Q: A lone tryptophan sits among arginines and lysines at this site on heat shock protein 15. What does a minibinder need to fit there?

Target: MRVDKWLWVARFYKTRSRAKAAVLHGKVQVNGTPIKPAKEIQLGDLVSIKEEYFSREFTVQELREQRGSAKVAQTLYEETEESIARTKEAESRRKSNFDSVLRPRAKPSKSDRRALARLKRSGGRAD

Starting binder: SDFYLAEILAKVAGFNEEDQIDNVKGMIYDVAVANTPPEIAEKVLEQLSKIKTKEDLMDYIRRLRNGETGLLSEDIIEDIMDDVLELLRNQ

A: Swaps in the binder can show that. Every structure and effect here is computed, by comparing modelled interfaces, and none is measured. Each variant builds on the best design so far and is judged against it.

Q: What does G26W+N35E do?

A: It is predicted to bind much more weakly, with no reliable pose. In binder helix 2, G26 grazes the target's W8, where a bulky ring may not fit. N35 hydrogen-bonds to target R118, and either swap could be responsible.

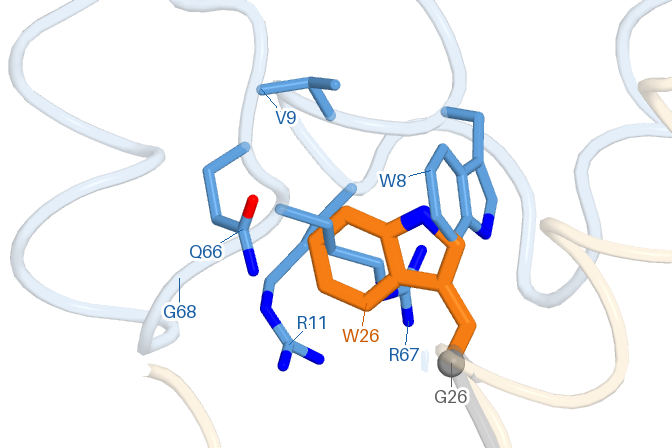
G26W overlaid on the earlier pose near target W8 and R11, with the old side chain gray, the new one orange and target residues blue. In every panel, a dashed line is a polar contact in that particular model; a bond that most other predictions lack is treated as absent in the text.

Q: And L48R+D75Q?

A: Predicted binding is far weaker, and the placement uncertain. Binder L48 has no steady contact, but D75 in helix 5 lies against target R118 and forms a salt bridge with R121. Glutamine lacks that charge, and the added arginine may suit a basic target poorly.

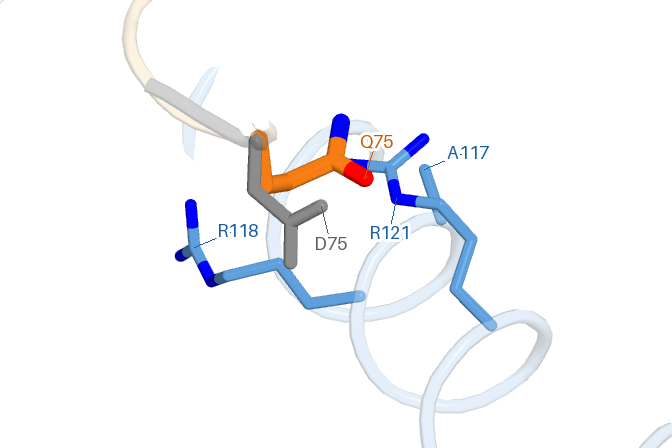
D75Q overlaid on the earlier pose near target R118 and R121.

Q: How about E18R+D83Y?

A: This variant is also expected to bind much more weakly, without a dependable pose. Binder E18 pairs with target K5 and R16, and D83 with target R114. One swap reverses a complementary charge and the other removes one.

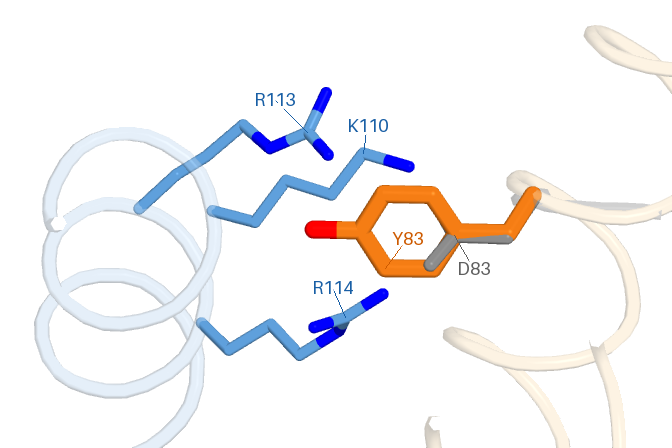
D83Y overlaid on the earlier pose near target K110, R113 and R114.

Q: What about N23D+L45Q?

A: It is predicted to bind more tightly and becomes the best design so far. Binder D23 keeps the asparagine's hydrogen bonds to target S17 and the backbone of R16 and S17, and now nestles against T15 and S17. A carboxylate plausibly suits those backbone NH groups. In helix 3, Q45 still rests on target Q66, trading the leucine's backbone hydrogen bond there for a bond to the R67 backbone. Either swap may supply the gain.

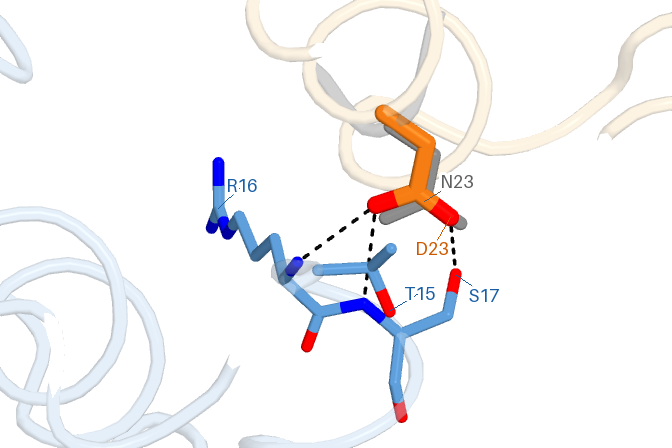
N23D beside target T15, R16 and S17.

Q: What follows from M27Q+D30A?

A: Much weaker predicted binding, with no trustworthy pose. Binder M27 only brushes target K14, while D30 in helix 2 bridges target R11 and R67. Alanine cannot form those salt bridges, which is the likelier cause.

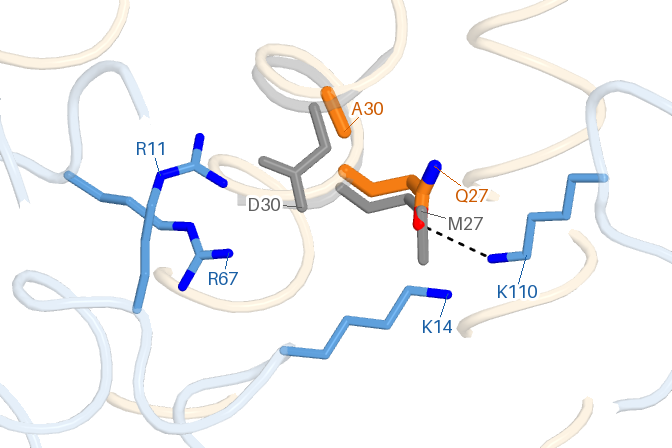
D30A and M27Q near target R11, K14 and R67.

Q: And D22N+V33R?

A: The variant is predicted to bind far more weakly, and its position is unresolved. Binder D22 in helix 2 sits against target W8 and R16, pairing with the latter's charge. Asparagine keeps the shape but is neutral. V33 skims target R11 and S69, so arginine there may add repulsion.

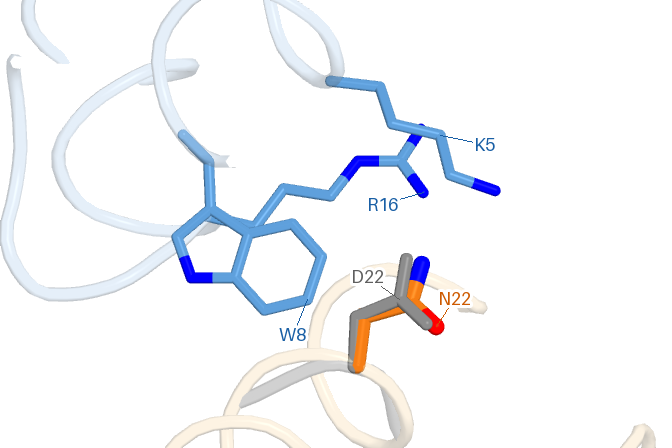
D22N overlaid on the earlier pose near target K5, W8 and R16.

Q: What does N35Q+D82R do?

A: It is predicted to bind much more tightly, and both swaps carry forward. By now neither position touches the target steadily, before or after the change. Binder helix 5 even loses salt bridges, from D79 to target R114 and from D83 and E86 to target K110. Those pairs appear dispensable, but the contacts do not explain the gain.

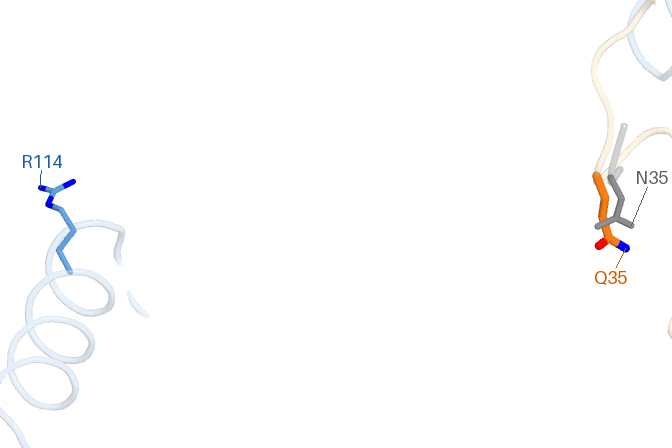
N35Q near target R114.

Q: How does Q45M+L87F fare?

A: Modelled binding is much weaker. Binder M45 lies against target Q66 but loses the glutamine's hydrogen bond to the R67 backbone, which may account for the drop. Position 87 in helix 5 only grazes target T15 with either side chain, though its swap cannot be excluded.

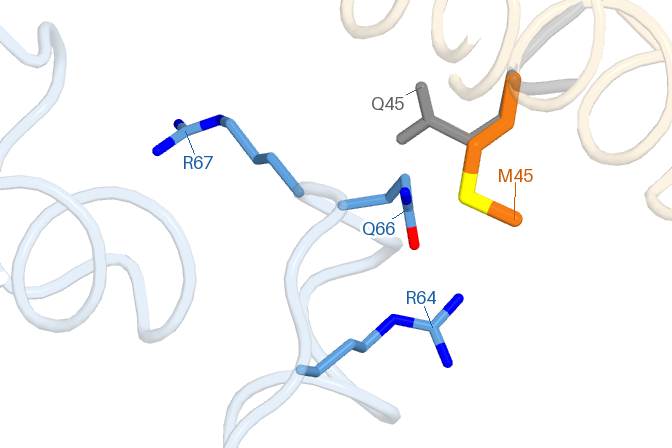
Q45M near target Q66 and R67, with the old binder overlaid on the new pose.

Q: And Y29L+V33N?

A: This pair is predicted to bind far more weakly. Binder Y29 in helix 2 covers target G68 and hydrogen-bonds to the S69 backbone. Leucine, shorter and without a hydroxyl, rests on target R67 instead and loses that bond. Binder N33 remains marginal, like the valine, so the tyrosine's loss seems the likelier cause.

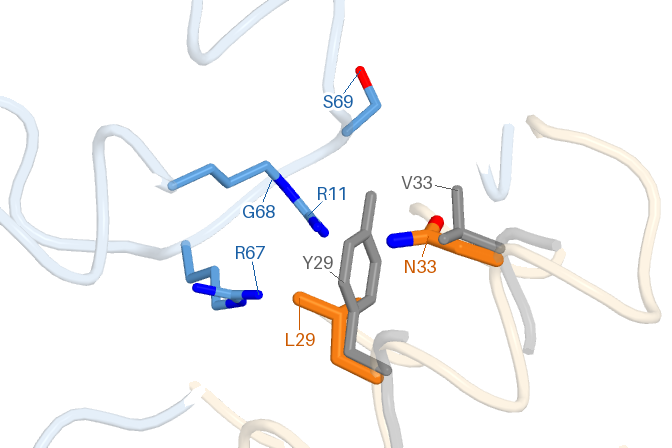
Y29L and V33N near target R11, R67, G68 and S69.

Q: What about D30Q+Q45R+S49Y+L87M?

A: Predicted binding falls sharply, and no clear pose emerges. Binder position 30 gives up the charge that pairs with target R11 and R67, while an arginine replaces Q45, which bonds to the R67 backbone. Binder S49 and L87 only skim target Q66 and T15, respectively. The effects cannot be separated.

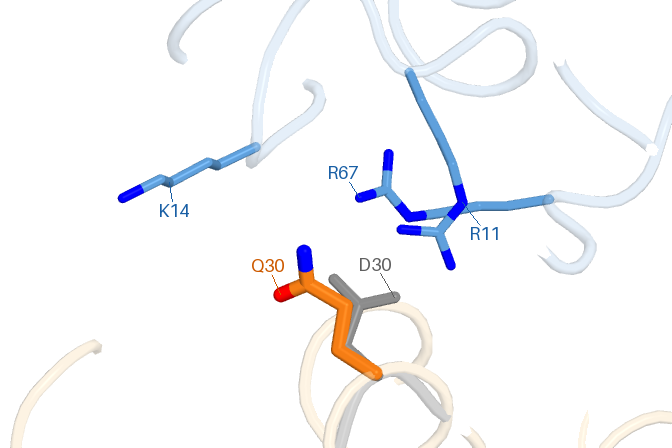
D30Q overlaid on the earlier pose near target R11, K14 and R67.

Q: And E18K+D19Y?

A: The prediction is much weaker binding, with doubtful placement. At the start of binder helix 2, lysine puts a positive charge where E18 pairs with target R16. Binder D19 leans on that arginine and hydrogen-bonds to target S17, and tyrosine may crowd the spot.

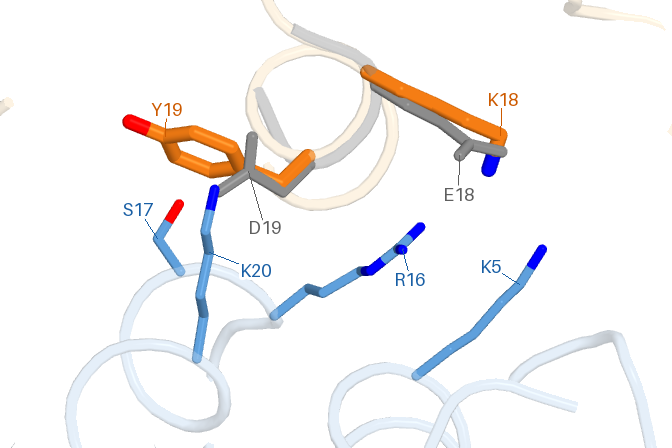
D19Y and E18K overlaid on the earlier pose near target K5, R16, S17 and K20.

Q: What comes of D22I+Y29A?

A: It is expected to bind far more weakly and has no settled pose. Isoleucine cannot replace binder D22's salt bridge to target R16. Alanine removes the ring over target G68 and the hydrogen bond to S69, so both ends of the site probably suffer.

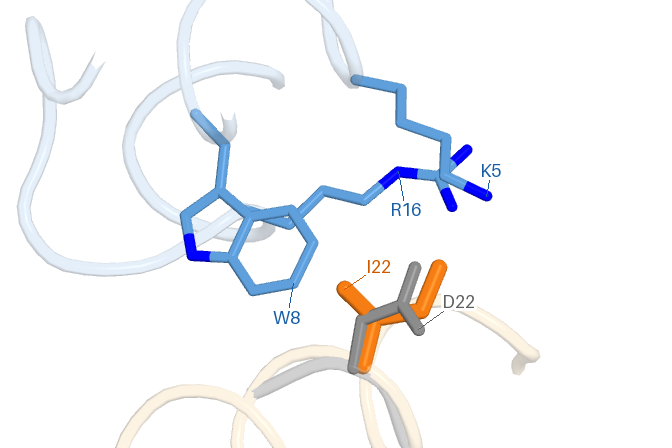
D22I overlaid on the earlier pose near target K5, W8 and R16.

Q: How about D19T+K43R+E74R+D83E?

A: Tighter binding is predicted, making this the best design so far. Binder T19 stays against target R16 but drops the hydrogen bond to S17, and neighboring E18 regains a salt bridge with target K5. The other swapped positions, in helices 3 and 5, have no steady contact before or after. The restored bridge may help, but no single swap can be credited.

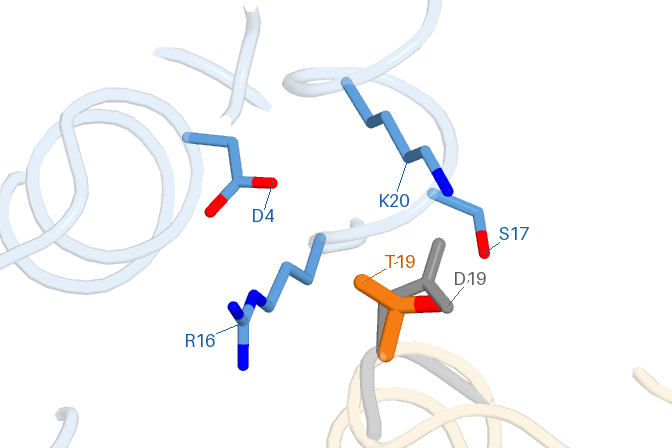
D19T near target R16, S17 and K20, with the old binder overlaid on the new pose.

Q: And D22N+Q45E?

A: It is predicted to bind much more weakly, with an unreliable pose. Binder position 22 again loses its charge beside target R16. Glutamate also lacks the amide NH2 that Q45 may donate to the target's R67 backbone.

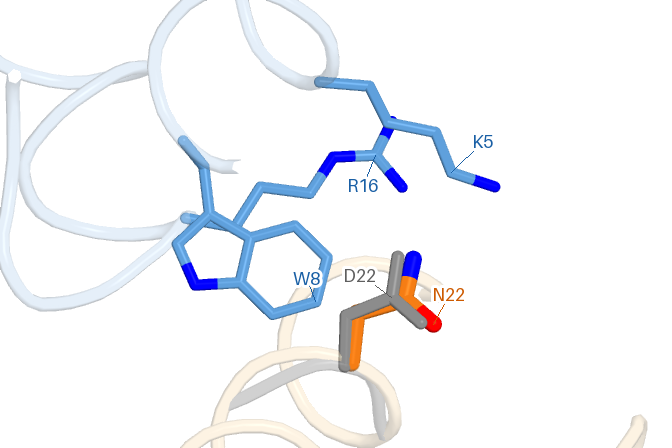
D22N overlaid on the earlier pose near target K5, W8 and R16.

Q: What does D22E+D30E do?

A: Computed binding is far weaker, and the pose uncertain. The charges remain, but each side chain grows by a carbon. Binder D22 fits against target W8 and R16, and D30 meets target R11 and R67, so length probably matters for at least one of them.

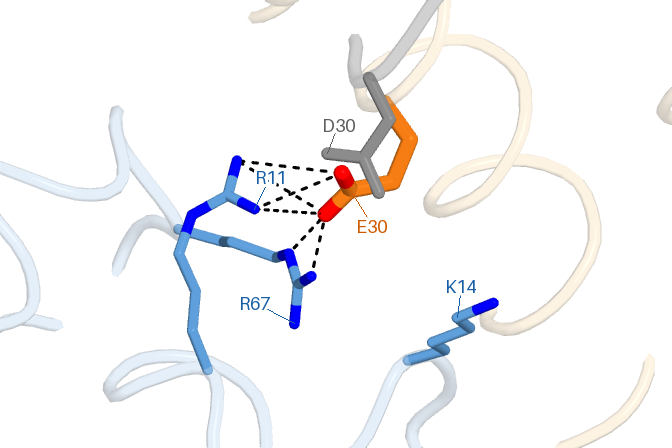
D30E near target R11, K14 and R67.

Q: And E18Q+D23E+Y29F+L87E?

A: This variant is predicted to bind much more weakly, with no convincing placement. Binder Q18 lacks the charge for target K5 and R16, E23 may overreach the backbone at R16 and S17, and F29 has no hydroxyl for S69. Binder L87 has only a glancing contact with target T15. Any of these swaps could contribute.

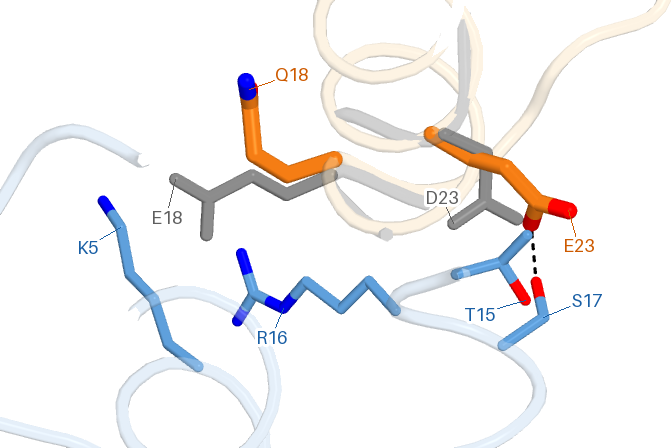
D23E and E18Q near target K5, T15, R16 and S17.

Q: Which design is best overall?

A: The one carrying D19T+N23D+N35Q+K43R+L45Q+E74R+D82R+D83E. It is predicted to bind much more tightly than the start, with a confidently modelled interface.

Final binder: SDFYLAEILAKVAGFNEETQIDDVKGMIYDVAVAQTPPEIAERVQEQLSKIKTKEDLMDYIRRLRNGETGLLSRDIIEDIMREVLELLRNQ

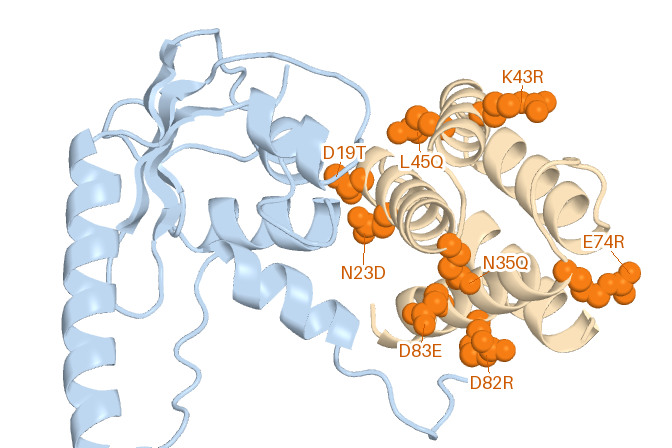
The final complex, with the target pale blue, the binder pale orange and side chains that differ from the start as orange spheres.

Q: What does this target want from a binder?

A: The predictions favor a precisely spaced acidic face on binder helix 2 and the loop before it. E17 meets target K20, E18 meets K5 and R16, D22 meets W8 and R16, and D30 meets R11 and R67. Binder D23 accepts hydrogen bonds at target R16 and S17, with a small residue such as T19 alongside. Along the target's loop from Q66 to S69, they favor a tyrosine at binder position 29 and a glutamine at 45, both able to bond to its backbone. The helix 5 salt bridges appear unnecessary.

The swaps come in groups, so individual roles remain inferences. Still, the predictions argue against neutralizing or reversing the charges at binder positions 18, 22 and 30, lengthening the aspartates of helix 2, replacing Y29 or Q45, or adding bulk at 19 and 26.